# A helical minibinder against a Streptomyces AfsR/SARP family regulator

The target was an AfsR/SARP family transcriptional regulator from Streptomyces, possibly a single domain of it, and the binder was an 84-residue miniprotein. All structures here, and all gains, losses and ties in binding, were computed rather than measured.

Target sequence: GVQVEMEVRRLEEGRLCALDQRIEADLRLGRHRELLAELTVLVARYRNHESLHAQFMLALHRSGRRGEALEVYQRLRATLVRDLGLEPSMGLRRLQHSILHAGPDPATAPAPRTTAHPLVPAG

Starting binder: MESIEERIDIAFYFYGKGYLRQAIAKGLTFDSFSDERIDELFDELLEEAGVEPDDDPELIKKDRKNFRSDLKELFDDVEAEASQ

Predicted starting complex, target first:
Amino acid sequence: GVQVEMEVRRLEEGRLCALDQRIEADLRLGRHRELLAELTVLVARYRNHESLHAQFMLALHRSGRRGEALEVYQRLRATLVRDLGLEPSMGLRRLQHSILHAGPDPATAPAPRTTAHPLVPAG
Amino acid sequence: MESIEERIDIAFYFYGKGYLRQAIAKGLTFDSFSDERIDELFDELLEEAGVEPDDDPELIKKDRKNFRSDLKELFDDVEAEASQ
């Protein structure tokens, strides 16, 4: 009945909190590649869970899969807006921004053109 | 390989929240953090991020200047969680 369903849900939420903490510890230990399969499943199951998506973003980024990390953020944002009317936290938006602008490039040469000005970068 | 900015932002998100949860559990309010303590916390954040002051001095100077405001936002988020 309903009482059994609510108790099962409460136990599952406790399990999720424990998983979250264990995954954070594994990321600190540099085990990002080992986490990818598990995190793929977890974010698909828990589509609104910001912390798990942040962990997946970090694991993907550290595995050299930057584009996929940015896709994970966009899917989370879309789901949060659609289901809850929320934006991701300031901390996660800040993290996404730094991943987006990260690269092997030196910060010395912005792309000078969508315009034709060779000597003055378009601001 | 993570950039200096990425290392700082990762530490801010994960390490920063962990620290503030402990501080709030001890009954600290944000007003209890002096300017001197805020600077010390930023130095601790850099250490956790594996960032030396000379790695990107301009970025670090900017992030240090903004840290009080950024930490206040994070403190309020964590404080709201603790009220649940």

The binder laid helix 1 across a mostly helical site. Its I10, Y13 and F14 met a surface that included target A54, L58, G91 and L92. Nearer its N-terminus, E2 paired with target R62 and E6 hydrogen-bonded to target H61. Binder D9 and, from helix 3, D70 both formed salt bridges with target R94, while binder E73 rested on target M90.

## Round 1: E6L

Binder E6, in helix 1, hydrogen-bonded to target H61 and lay against H61, S98 and A102. The E6L variant was predicted to bind far better and became the current lead. Leucine kept those neighbours without the hydrogen bond. A nonpolar side chain probably suits the spot because covering it costs less than stripping water from a carboxylate.

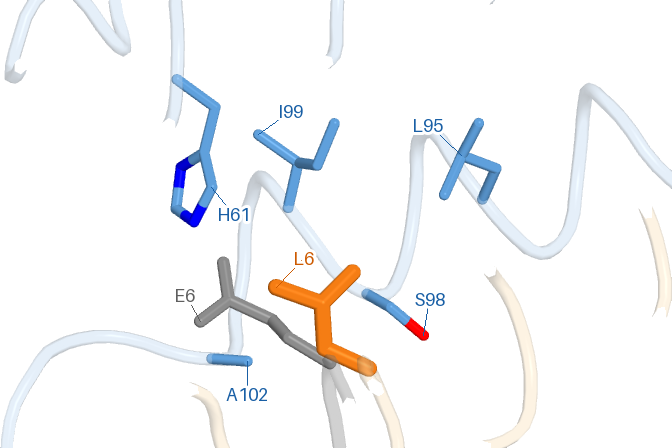
E6L beside target H61, S98 and A102, with the old side chain gray, the new one orange and target residues blue. Only one of the repeated predictions is pictured each time, with dashes for its possible hydrogen bonds; the text follows the consensus of the predictions, so the two can differ.

## Round 2: E2T

Binder E2, in the N-terminal loop, formed a salt bridge with target R62. The predicted change in binding for E2T was a decrease, and the edit was dropped. Threonine made no lasting contact, presumably being too short and lacking the charge to hold the arginine.

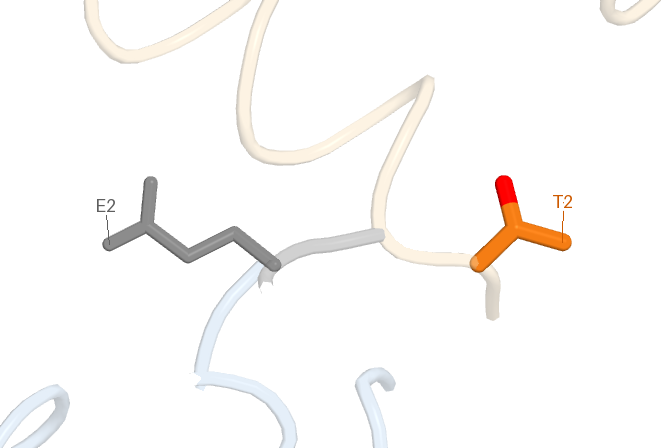
E2T, with the old binder laid onto the new pose and no target residue near enough to draw.

## Round 3: F12Y/R21K

In binder helix 1, F12 lay against target M90 and R94, while R21 had no regular partner. The modelled interface after F12Y/R21K was plausibly less stable, so neither edit was kept. Y12 met target G91 and R94, and K21 grazed target D20. The added hydroxyl may have displaced the ring from M90, but the effects of the paired edits could not be separated.

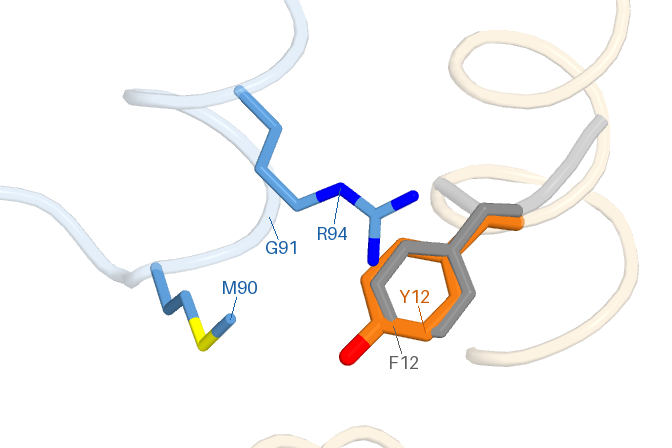
F12Y with target M90, G91 and R94.

## Round 4: L74Y

Binder L74, in helix 3, made no persistent contact with the target. As modelled, L74Y appeared to enhance binding, and it joined E6L in the current lead. The tyrosine reached target G91, and binder E73 gained a salt bridge with target R93. Glycine leaves the backbone exposed, which likely offered a flat resting place for a ring that reaches farther than leucine.

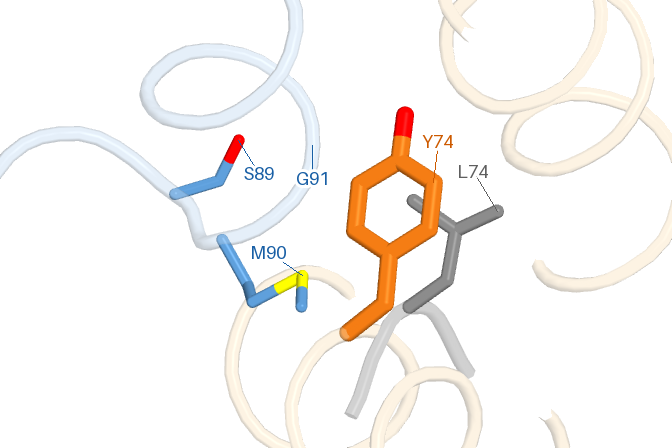
L74Y with target S89, M90 and G91.

## Round 5: D9A

Binder D9, in helix 1, formed a salt bridge with target R94 and a hydrogen bond with target S98. The D9A variant was predicted to bind far worse and was discarded. Alanine only brushed those residues, the binder shifted, and contacts as distant as binder Y13's hydrogen bond to target E50 disappeared. The aspartate seemed to position the whole helix.

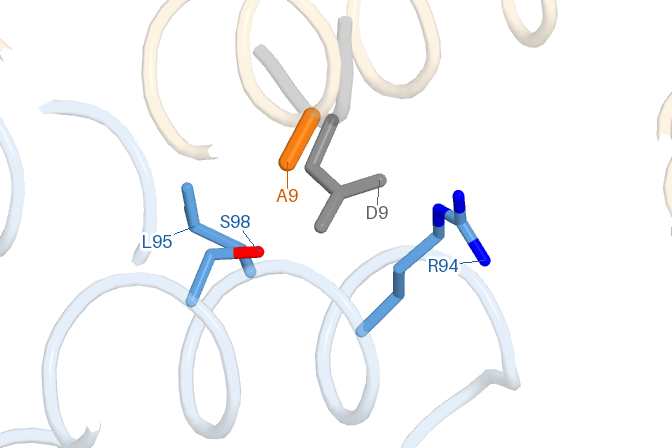
D9A with target R94, L95 and S98.

## Round 6: D70E

Binder D70, in helix 3, touched target M90 and paired with target R94. For D70E, the computed result was a large decrease in binding, and the aspartate stayed. Glutamate retained the salt bridge and the M90 contact and also leaned on R94. The contacts did not explain the loss, though keeping the charge was evidently not enough.

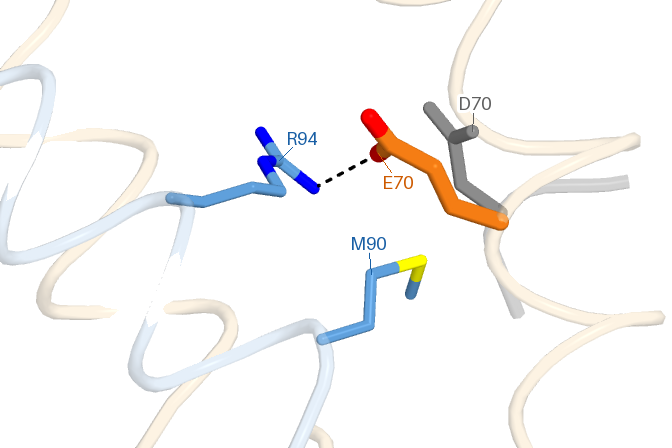
D70E with target M90 and R94.

## Round 7: E2D/I8K

Binder E2 paired with target R62, and binder I8, in helix 1, skimmed target R94. After E2D/I8K, the modelled interface was plausibly as stable as before, and the current lead stood. D2 hydrogen-bonded to target H61 instead, K8 found no partner, and binder D9 lost its salt bridge with R94 while gaining contact with target L95. These changes may have offset one another.

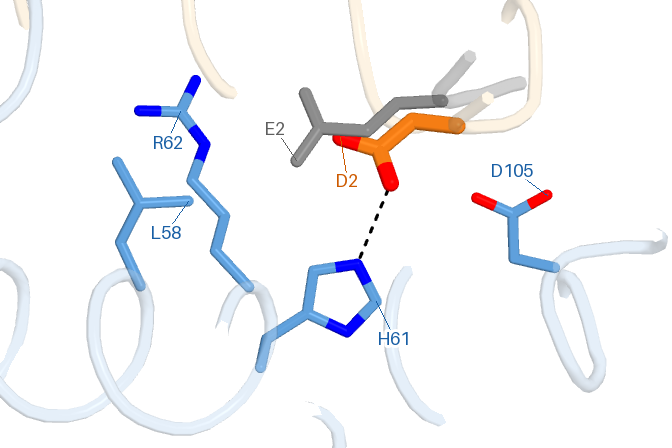
E2D with target L58, H61, R62 and D105.

## Round 8: F12L

Binder F12 covered target M90, G91 and R94. In the model, F12L appeared to impair binding, so phenylalanine was retained. Leucine made only glancing contact with R94, and binder D70 came away from M90. Nonpolar character alone seemed insufficient here, where a broad ring could lie along the arginine and reach its neighbours.

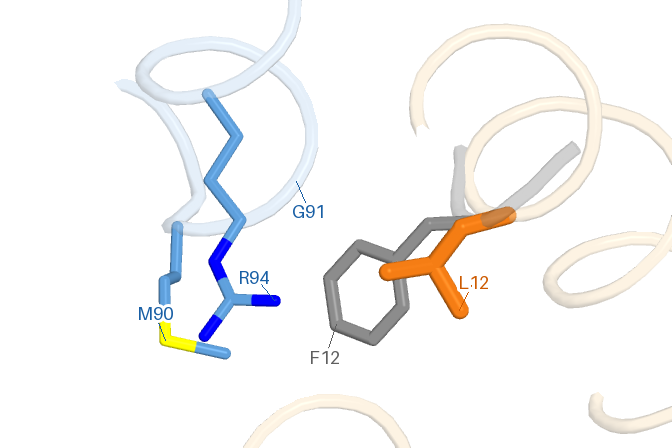
F12L with target M90, G91 and R94.

## Round 9: D9A/Y13F

Binder D9 held target R94 and S98, while binder Y13, a turn along helix 1, hydrogen-bonded to target E50 and lay against A54, G91 and L92. The D9A/Y13F variant was expected to bind far worse and was rejected. It could not be placed reliably, so its contacts were unknown. D9A alone had produced a large predicted loss, so little could be concluded about Y13F.

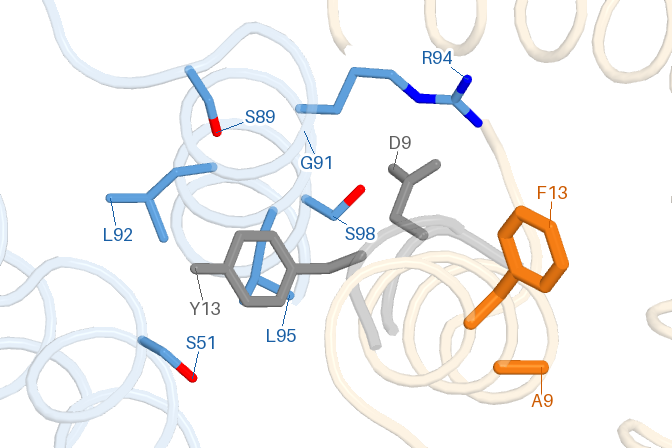
D9A/Y13F laid onto the earlier design's pose, with target S51, G91, L92, R94 and S98.

## Round 10: E2D/K17Q

Binder E2 formed a salt bridge with target R62, as did binder K17, in helix 1, with target E50. Predicted binding decreased with E2D/K17Q, and neither edit was carried forward. D2 kept the R62 pairing, but Q17 hydrogen-bonded to the backbone of target G91, which binder Y74 no longer touched. Losing the E50 salt bridge was a likely cost, although K17Q was not tested alone.

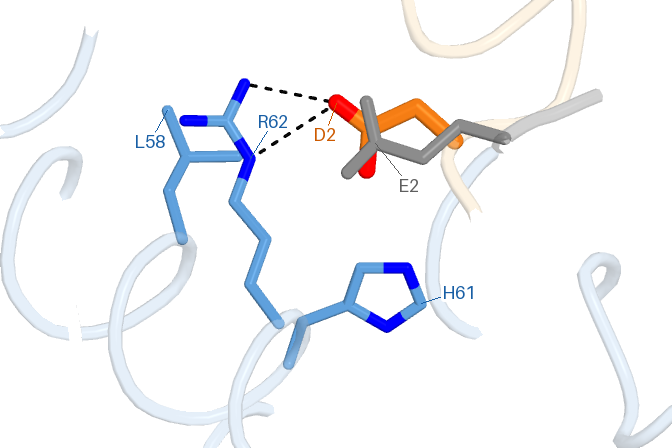
E2D with target L58, H61 and R62.

## Round 11: E81Y

Binder E81, in helix 3, sat near the like charge of target E50. The modelled interface after E81Y was plausibly less stable, leaving the current lead unchanged. Tyrosine removed the apparent repulsion and settled against target L86, so the contacts gave no clear reason for the loss.

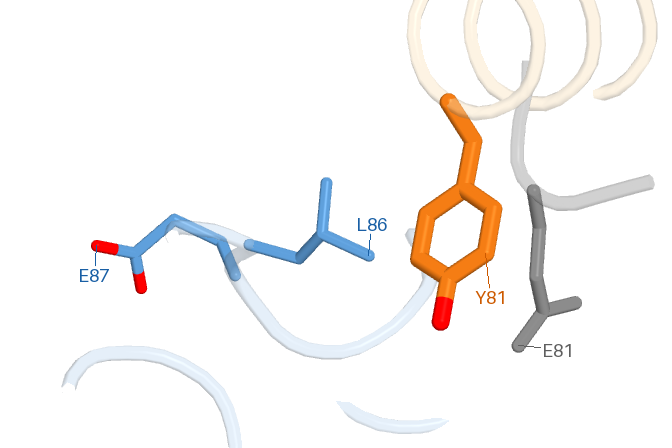
E81Y with target L86 and E87, the old binder laid onto the new pose.

## Round 12: K17E

Binder K17 paired with target E50. As modelled, K17E appeared to impair binding severely, and lysine was kept. E17 found no stable partner, and in binder helix 3, Y74 lost target G91 while D77 lost target S89 and M90. Reversing the charge probably turned attraction into repulsion, consistent with the milder predicted loss when neutral glutamine was present in round 10.

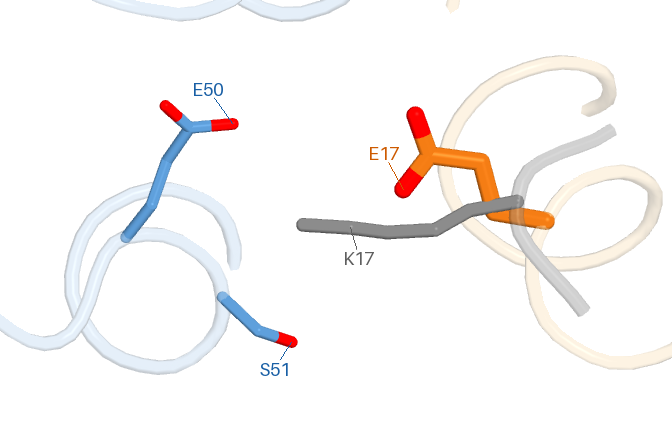
K17E with target E50 and S51.

## Round 13: D9E

Binder D9 linked target R94 and S98. The D9E variant was predicted to bind far worse and was set aside. Glutamate preserved the salt bridge but lost the S98 hydrogen bond, the binder shifted, and its F12 slipped off target M90 and G91. Together with D9A, this suggested that the position needs both a carboxylate and aspartate's short reach.

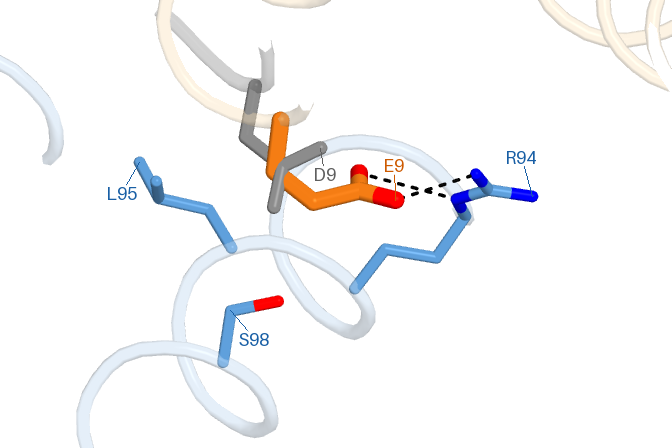
D9E with target R94, L95 and S98.

## Round 14: D70Y

Binder D70 lay against target M90 and paired with target R94. The computed effect of D70Y was a large drop in binding, and it was not adopted. Tyrosine touched only M90, binder D63 took up a salt bridge with R94, and binder F12 lost target G91. Since glutamate had also fared badly, local fit may have mattered more than charge.

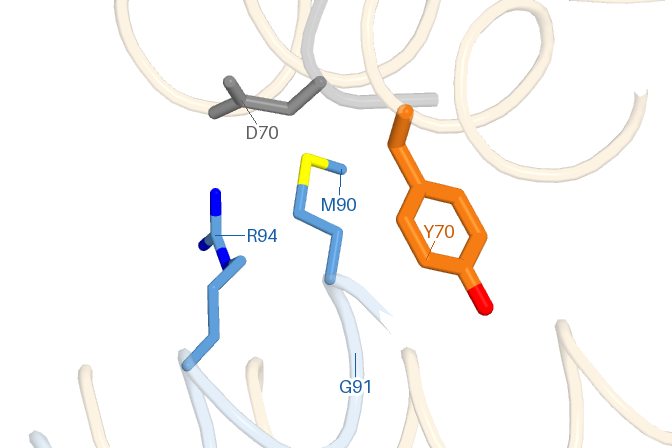
D70Y with target M90, G91 and R94.

## Round 15: L6N

Binder L6 rested on target H61 and S98. After L6N, the modelled interface was plausibly much less stable, so leucine remained. Asparagine hydrogen-bonded to both residues but no longer packed against H61. As with the original glutamate, polar bonds that merely replace those to water were probably worth less than nonpolar cover.

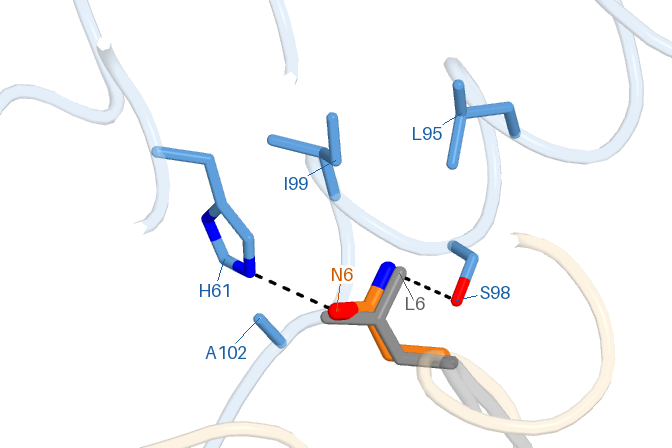
L6N with target H61, S98 and A102.

## Round 16: E2D/F12Y

Binder E2 paired with target R62, and binder F12 spanned target M90, G91 and R94. In the model, E2D/F12Y appeared to impair binding greatly, and both edits were dropped. D2 kept the salt bridge, while Y12 held M90 and R94 but lost G91. Both variants carrying F12Y had now fared worse, which cast suspicion on the hydroxyl without isolating it.

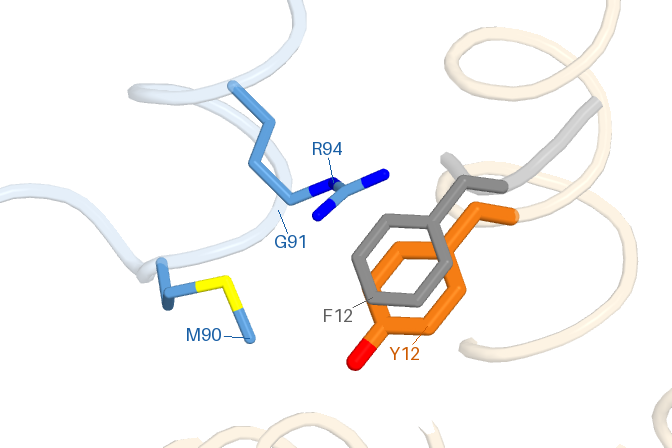
F12Y with target M90, G91 and R94.

## Round 17: Y13F/G18R

Binder Y13 hydrogen-bonded to target E50 amid A54, G91 and L92, while binder G18, also in helix 1, had no steady contact. The Y13F/G18R variant was predicted to bind better and became the current lead. F13 gave up the hydrogen bond but kept its neighbours and added target S51. R18 paired with target E24, and binder D77 with target R93. The new charge pairs may have helped, as might replacing a flexible glycine in a helix, but neither edit could be credited alone.

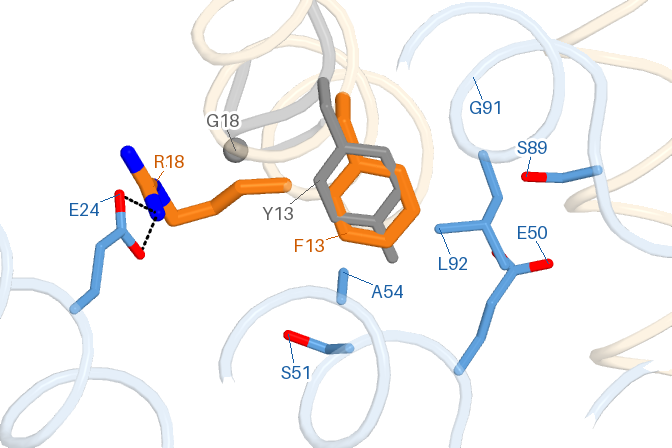
Y13F/G18R with target E24, E50, S51, A54, G91 and L92.

## Round 18: D70W

Binder D70 still touched target M90 and paired with target R94. Predicted binding was essentially unchanged by D70W, and the current lead kept its aspartate. Tryptophan lay against both residues, its broad ring perhaps compensating for the lost salt bridge. Why it was tolerated when glutamate and tyrosine were not remained unclear, especially as they had been tried in an earlier design.

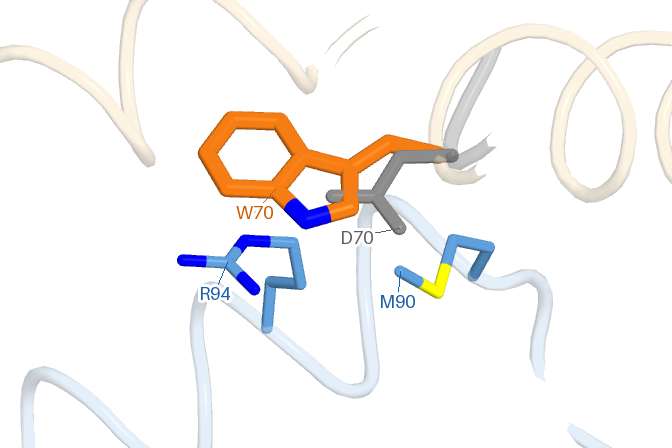
D70W with target M90 and R94.

## Round 19: I10L/Y74M

Binder I10, in helix 1, touched target L58, and binder Y74 covered target S89, M90 and G91. The modelled interface after I10L/Y74M was plausibly far less stable, and neither edit was kept. L10 added target L95, but M74 only grazed M90 and G91, and binder K17 lost its salt bridge with target E50. Removing the ring was a likely cause, in keeping with round 4, although I10L may have contributed.

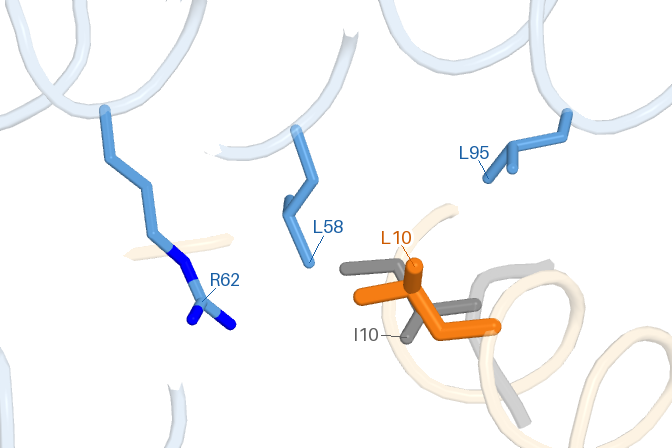
I10L with target L58, R62 and L95.

## What this target wants from a binder

The best design carried E6L/Y13F/G18R/L74Y. It was predicted to bind far better than the starting design, with a confidently modelled interface.

Final binder: MESIELRIDIAFFFYGKRYLRQAIAKGLTFDSFSDERIDELFDELLEEAGVEPDDDPELIKKDRKNFRSDLKEYFDDVEAEASQ

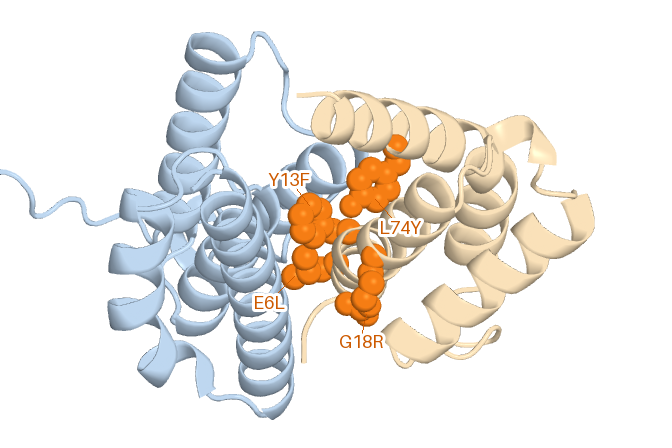
The final complex, with the target pale blue, the binder pale orange and side chains that differ from the start as orange spheres.

The predictions favor a nonpolar face on binder helix 1, supported by helix 3. That means leucine at position 6 against target H61 and S98, phenylalanine at 12 along target R94, and tyrosine at 74 over target S89 to G91. Binder I10, F13 and F14 complete the face around target L58 and A54, although none was varied alone.

Around this face, the predictions favor well-placed charges. The clearest are binder D9, reaching target R94 and S98, and binder K17, opposite target E50. An acid at binder position 2 suits target R62, and binder R18, introduced together with F13, pairs with target E24. Position 70 accepted aspartate or tryptophan beside target M90 and R94.

The predictions argue against polar residues at binder position 6, alanine or glutamate at 9, leucine and probably tyrosine at 12, an acid at 17, glutamate or tyrosine at 70, and smaller nonaromatic side chains at 74. An added hydrogen bond, a conserved charge or a relieved repulsion did not by itself ensure better predicted binding.